# Side-chain changes in a nanobody against an ArsR family regulator

Target, an ArsR family transcriptional regulator: MEKEVKVLKALAHPIRLKIIKKLSHGELCVCKLSEDVEFTQSNLSQHLRILKDAEILKARKEGMWTYYSITNNKILDIISMIENLK

Starting nanobody, numbered sequentially rather than by an antibody scheme: EVQLLESGGGLVQPGGSLRLSCAASGRTSGIVFMAWFRQAPGKERELVSEINRKNSTNYADSVKGRFTISRDNSKNTLYLQMNSLKPEDTAVYYCNALGFEPDDDISYWGQGTLVTVSS

Structure prediction before any mutation:
Amino acid sequence: MEKEVKVLKALAHPIRLKIIKKLSHGELCVCKLSEDVEFTQSNLSQHLRILKDAEILKARKEGMWTYYSITNNKILDIISMIENLK
Amino acid sequence: EVQLLESGGGLVQPGGSLRLSCAASGRTSGIVFMAWFRQAPGKERELVSEINRKNSTNYADSVKGRFTISRDNSKNTLYLQMNSLKPEDTAVYYCNALGFEPDDDISYWGQGTLVTVSS
Repeated sequence: MEKEVKVLKALAHPIRLKIIKKLSHGELCVCKLSEDVEFTQSNLSQHLRILKDAEILKARKEGMWTYYSITNNKILDIISMIENLK
Repeated sequence: EVQLLESGGGLVQPGGSLRLSCAASGRTSGIVFMAWFRQAPGKERELVSEINRKNSTNYADSVKGRFTISRDNSKNTLYLQMNSLKPEDTAVYYCNALGFEPDDDISYWGQGTLVTVSS
């Protein structure tokens, strides 16, 4: 039950939903994520950490950049169902 | 490792202007955000302005319209143009850079440059 609550809490923010949507088409470097999400450095860092801690995103280093990807694409199905509730 | 060195601080009268510079060296290619913070005596360090890799900027409300952040990629240098300075702008100004890492993000700081606005 703690894991499910952690995931739901991580989804409960418009910026985090936008980050997940940008990653729906595949892995992105943080350089690209930071361009398309309109927020401060503290907000991006905090939101990515929350999503990683909930295991919604995973991160890897390649060269000079950190890349983020969705751990399990079922999270996109959950978001889609929520959008369709109304 | 990234090294940041601020310059351009000093004593200026109210209404005056200063331009701060921050020279970045080392592995700067992984930096996503650069910023200016300031810390007045007895206060917490606060964000003044920040800039991302596409030159999108943000400012603290207290400095909007008076301060301008910019960068010169060819020189790896961050700038803060400070106009219409007020006594409440007196602080040590710090250059900051943020890099994202898989485990923990890394924040880099300069030593700071003192700005004193006083008649």

All structures and effects on binding described here were computed, not measured.

## Trial 1: F33→W, L98→I, F100→L

The binder's F33, in CDR1, lay against target S34, T40, Q41 and L44. In CDR3, L98 touched target Q41, while F100 contacted V30, L44, S45 and L48 and made a backbone hydrogen bond to T66. With all three replaced, binding probably deteriorated sharply. No reliable complex emerged, and no single change could be blamed.

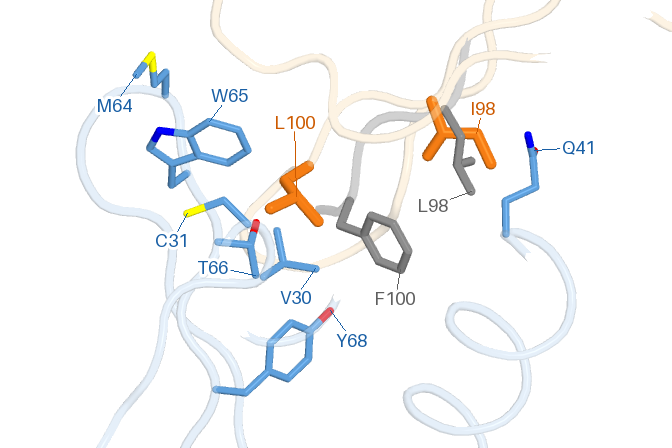
F100→L and L98→I overlaid on the parent's pose near target V30 and Q41, with old side chains gray, new ones orange and target residues blue. Throughout, dashed lines are the polar contacts of just the one model drawn; the discussion ignores those that don't recur across predictions.

## Trial 2: G99→Q

G99, in CDR3, had no steady target contact. In the model, glutamine appeared to improve binding, and this variant became the parent, the design on which further changes were made. Q99 only grazed target K61, which hardly explained the gain. Replacing glycine may have stiffened the loop.

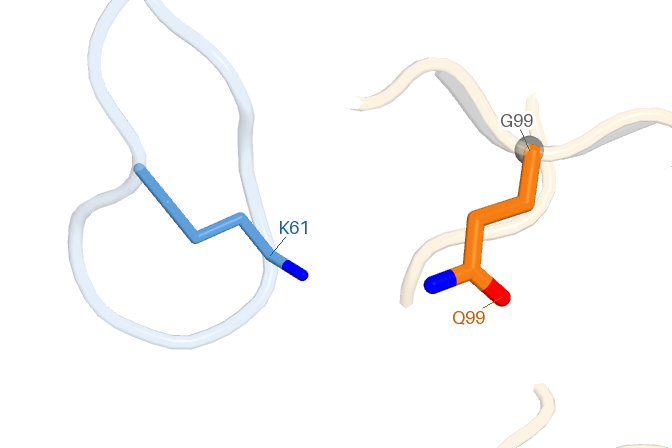
G99→Q beside target K61.

## Trial 3: E101→G

E101, in CDR3, formed a salt bridge with target K61 and a backbone hydrogen bond to K52. In silico, glycine lowered affinity greatly. The variant could not be placed convincingly, probably because it lost the charge pair and gained loop flexibility.

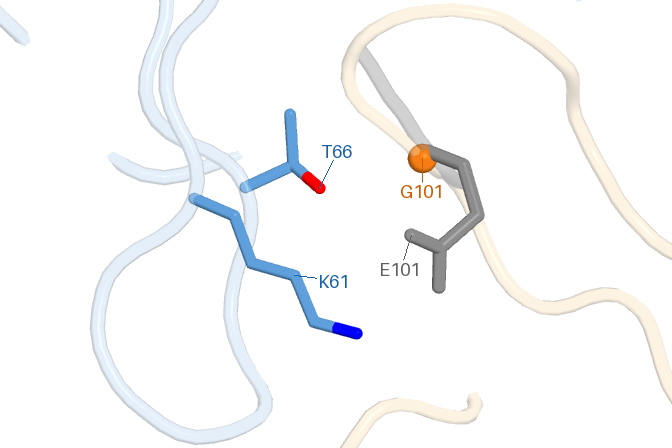
E101→G with target K61 and T66.

## Trial 4: V32→L, A35→S, E50→S

In CDR1, V32 rested on target V30 and W65, and A35 brushed Q41. In CDR2, E50 touched target T40 and hydrogen-bonded to the Q41 backbone. The changes were expected to weaken the complex severely. No dependable pose remained. Serine may have been too short to replace E50, but that change was not isolated.

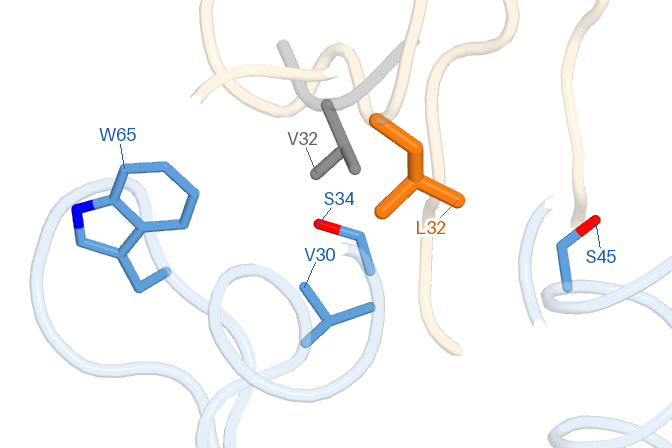
V32→L with target V30, S34 and W65.

## Trial 5: S29→N, F33→L, D105→G

In CDR1, S29 touched target M64, and F33 covered S34, T40, Q41 and L44. D105, in CDR3, hydrogen-bonded to target S45. The changes cut predicted affinity steeply, leaving the binding mode uncertain. Losing the aromatic ring, the carboxylate or both could have been responsible.

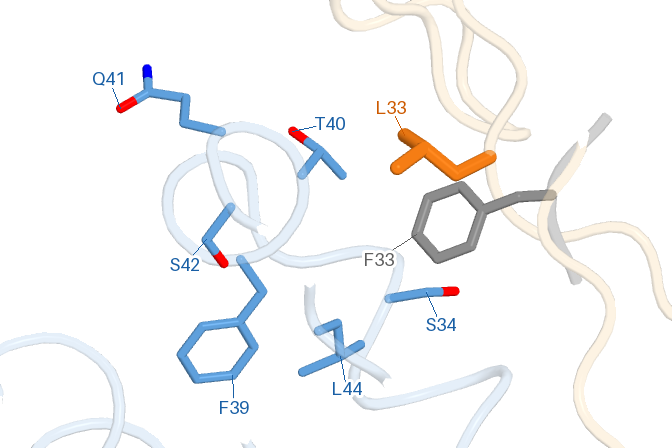
F33→L among target S34, T40, Q41 and L44.

## Trial 6: V32→A, N58→H

The binder's V32 contacted target V30 and W65, while N58, in CDR2, skimmed T40. The computed verdict was beneficial, and both changes were carried forward. A32 lightly touched target S34 and W65, and H58 still skimmed T40. Binder R27 replaced S29 against target M64. CDR1 may have resettled around the smaller residue, though neither change could be credited separately.

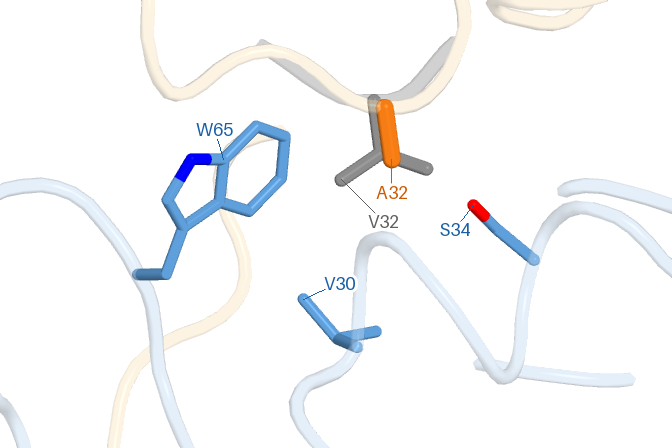
V32→A with target V30, S34 and W65.

## Trial 7: G30→V, I31→M, R53→W

In CDR1, G30 grazed target M64 and W65, and I31 grazed W65. R53, in CDR2, leaned on that same tryptophan. For this variant, binding probably improved, and it became the parent.

Binder V30 and M31 made no steady target contact, but W53 packed against target C31 and W65. Binder A32 settled onto W65, F33 exchanged target T40 and L44 for V30 and W65, and R27 left M64. A nonpolar cluster around target W65 plausibly explained the gain, although the three changes were tested only together.

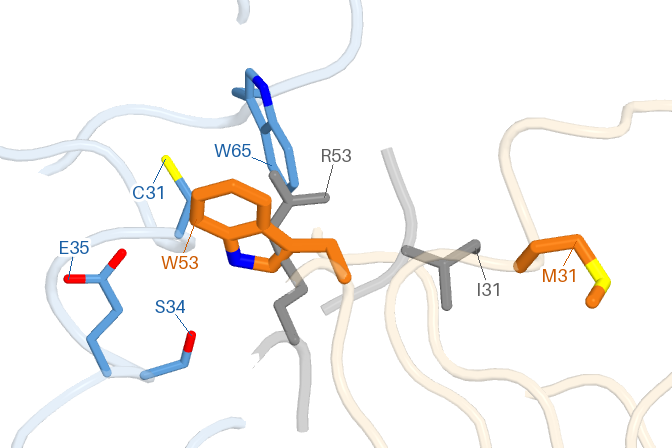
R53→W and I31→M near target C31 and W65.

## Trial 8: F100→R

The binder's F100 sat among target V30, L44, S45 and L48, all in helices, with its backbone bonded to T66. In the model, arginine left the binder far worse at binding. No credible pose was found, suggesting that this largely hydrophobic patch accommodated a charged, flexible side chain poorly.

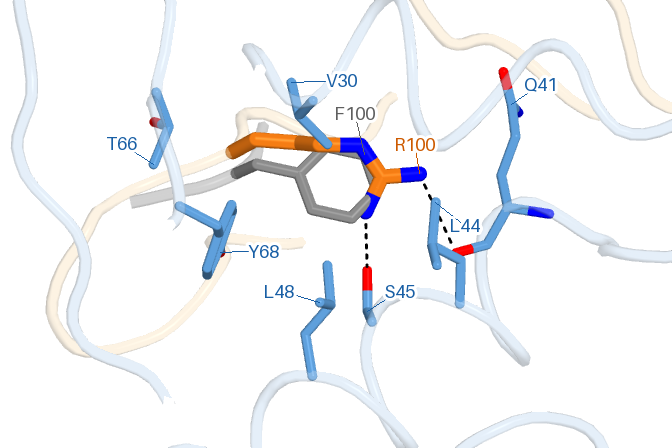
F100→R among target V30, L44, S45 and L48.

## Trial 9: E101→G

In the current parent, E101 both packed against target K61 and formed a salt bridge with it, while its backbone bonded to K52. In silico, glycine again reduced affinity greatly. This time a pose survived, retaining the K52 bond, but the K61 interactions vanished and binder P102 lost target T66. The backbone bond alone was apparently insufficient.

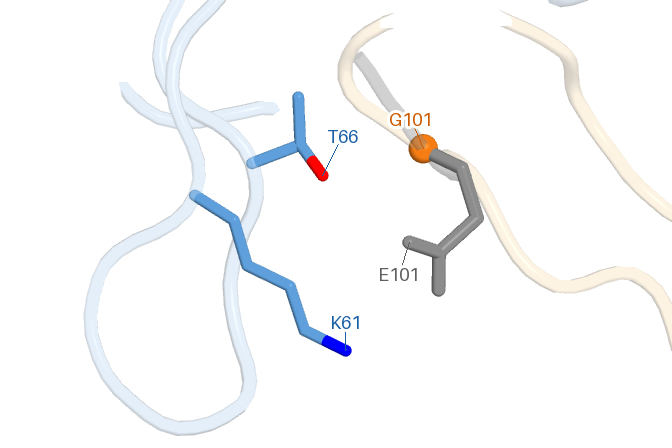
E101→G with target K61 and T66.

## Trial 10: Q99→D

The binder's Q99 touched target K61 only lightly. Aspartate was expected to weaken the complex. D99 grazed K61 too, without forming a salt bridge, so the contacts did not explain the loss. Another negative charge may have been unfavorable in an already acidic loop.

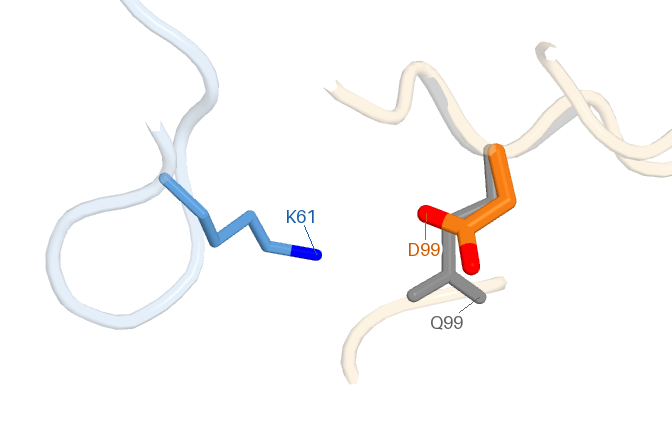
Q99→D beside target K61.

## Trial 11: P102→Q

P102, in CDR3, nestled against target strand residues A59, R60, K61 and T66, with a backbone hydrogen bond to K52. Glutamine decreased predicted affinity. Q102 kept the K52 bond and added one to the K61 backbone, but packed only against R60. The new bond apparently could not make up for proline's compact fit and rigidity.

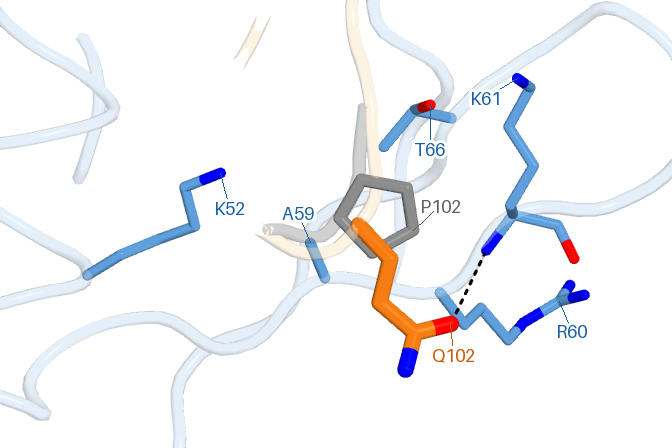
P102→Q with target K52, A59, R60, K61 and T66.

## Trial 12: E50→N, K54→H, D103→Q

In CDR2, E50 contacted target T40 and Q41, bonding to the latter's backbone, and K54 formed a salt bridge with E35. In CDR3, the D103 backbone bonded to target K52. The computed verdict was strongly detrimental, and no trustworthy pose remained. Disrupting the polar contacts of CDR2 was a plausible cause, but the individual effects were unresolved.

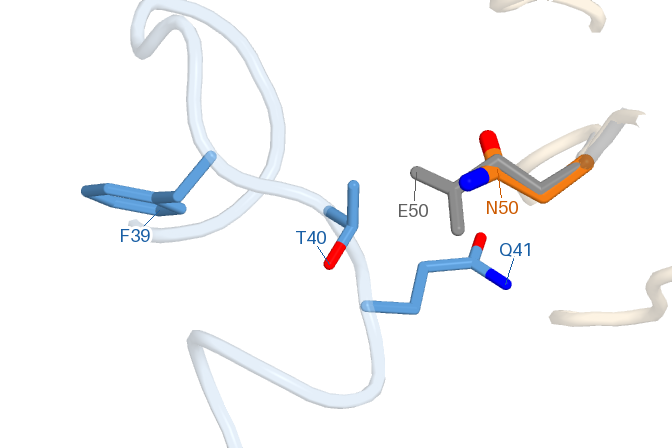
E50→N overlaid on the parent's pose near target F39, T40 and Q41.

## Trial 13: D105→L

The binder's D105 hydrogen-bonded to target S45. With leucine there, binding probably deteriorated drastically. The model found no convincing complex. A hydrocarbon side chain cannot accept a hydrogen bond, so the change likely removed a polar anchor for CDR3.

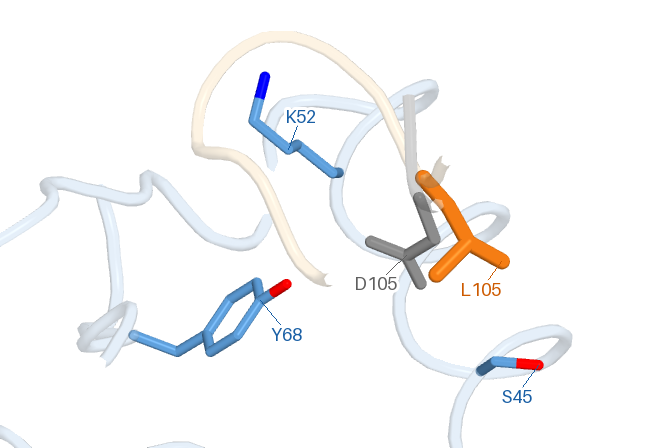
D105→L with target S45, K52 and Y68.

## Trial 14: I51→L, F100→Y, D105→T

I51, in CDR2, brushed target Q41. F100 occupied the target's V30, L44, S45 and L48 patch, and D105 bonded to S45. In the model, the variant appeared much worse at binding.

L51 still brushed Q41, and Y100 exchanged target L44 for Y68. T105 lost S45 but made a backbone bond to target R49, and binder N52 gained one to Q41. Meanwhile, binder E101 and D103 lost their bonds to target K52, and P102 left T66. The added hydroxyl at 100 or the lost carboxylate at 105 may have displaced CDR3.

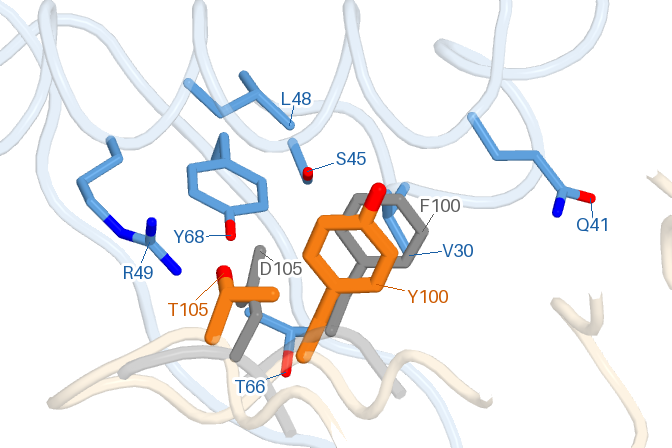
F100→Y and D105→T near target S45, L48, R49 and Y68.

## Trial 15: H58→T, F100→V, P102→W

The binder's H58 skimmed target T40, F100 filled the hydrophobic patch, and P102 fitted against the target's strands. In silico, the changes lowered affinity sharply, and no reliable pose resulted. Valine may have underfilled one site while tryptophan crowded the other, though neither was tested alone.

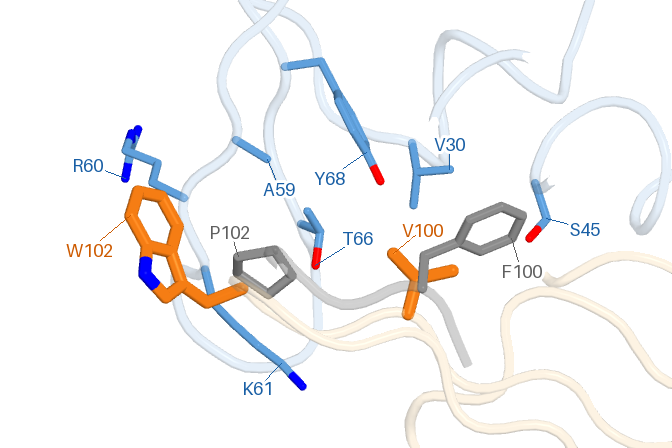
F100→V and P102→W overlaid on the parent's pose near target V30, K61 and T66.

## Trial 16: F33→T, K54→G, L98→I

The binder's F33 contacted target V30, S34, Q41 and W65, K54 paired with E35, and L98 touched Q41. The changes were expected to weaken the complex greatly. T33 retained only Q41, G54 had no steady contact, and binder A32 lost W65. I98 reached target S42 as well as Q41, but this apparently could not offset the lost aromatic packing and salt bridge.

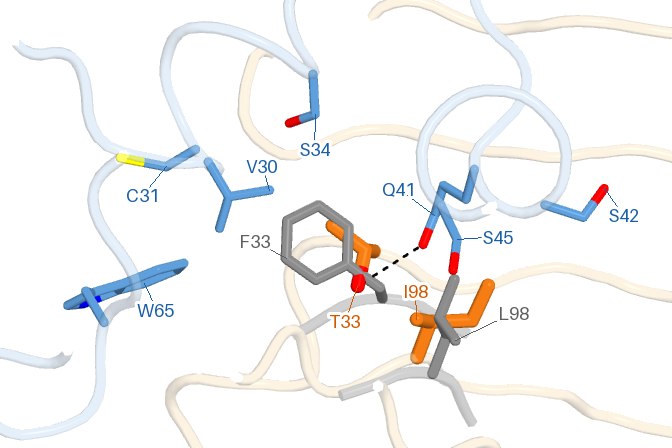
F33→T and L98→I near target V30, Q41, S42 and W65.

## The resulting design

The best design came from trial 7 and carried G30→V, I31→M, V32→A, R53→W, N58→H and G99→Q. It was predicted to bind far better than the starting nanobody, with moderate confidence in the modelled interface.

Final sequence: EVQLLESGGGLVQPGGSLRLSCAASGRTSVMAFMAWFRQAPGKERELVSEINWKNSTHYADSVKGRFTISRDNSKNTLYLQMNSLKPEDTAVYYCNALQFEPDDDISYWGQGTLVTVSS

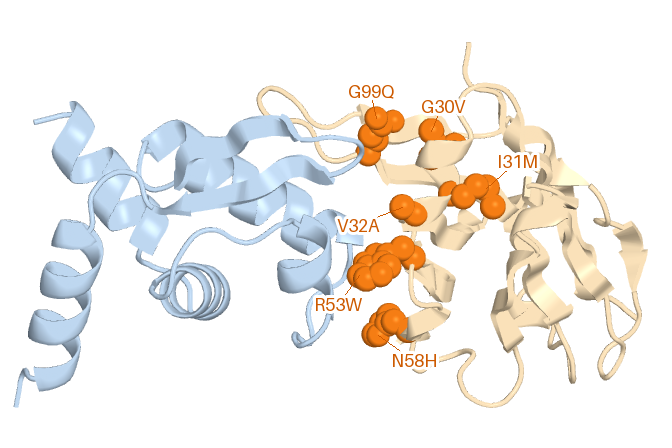
The final complex, with the target pale blue, the binder pale orange and the changed side chains as orange spheres.

## What the target wants from a binder

The clearest evidence came from single changes in CDR3. The predictions favored phenylalanine at binder position 100 for the target's V30, L44 and L48 patch, glutamate at 101 for K61, proline at 102 against the strands, and aspartate at 105 for S45. At 99, glutamine outperformed both glycine and aspartate.

Combined changes gave less certain support for a small residue at binder position 32 and aromatic rings at 33 and 53 around target W65. They also favored keeping binder E50 against target T40 and Q41, and binder K54 opposite target E35.

The predictions argued against putting a charge into the hydrophobic patch, removing the carboxylates at 101 and 105, or trading proline's close fit for an extra hydrogen bond. Every gain left the binder's F100, E101, P102 and D105 intact.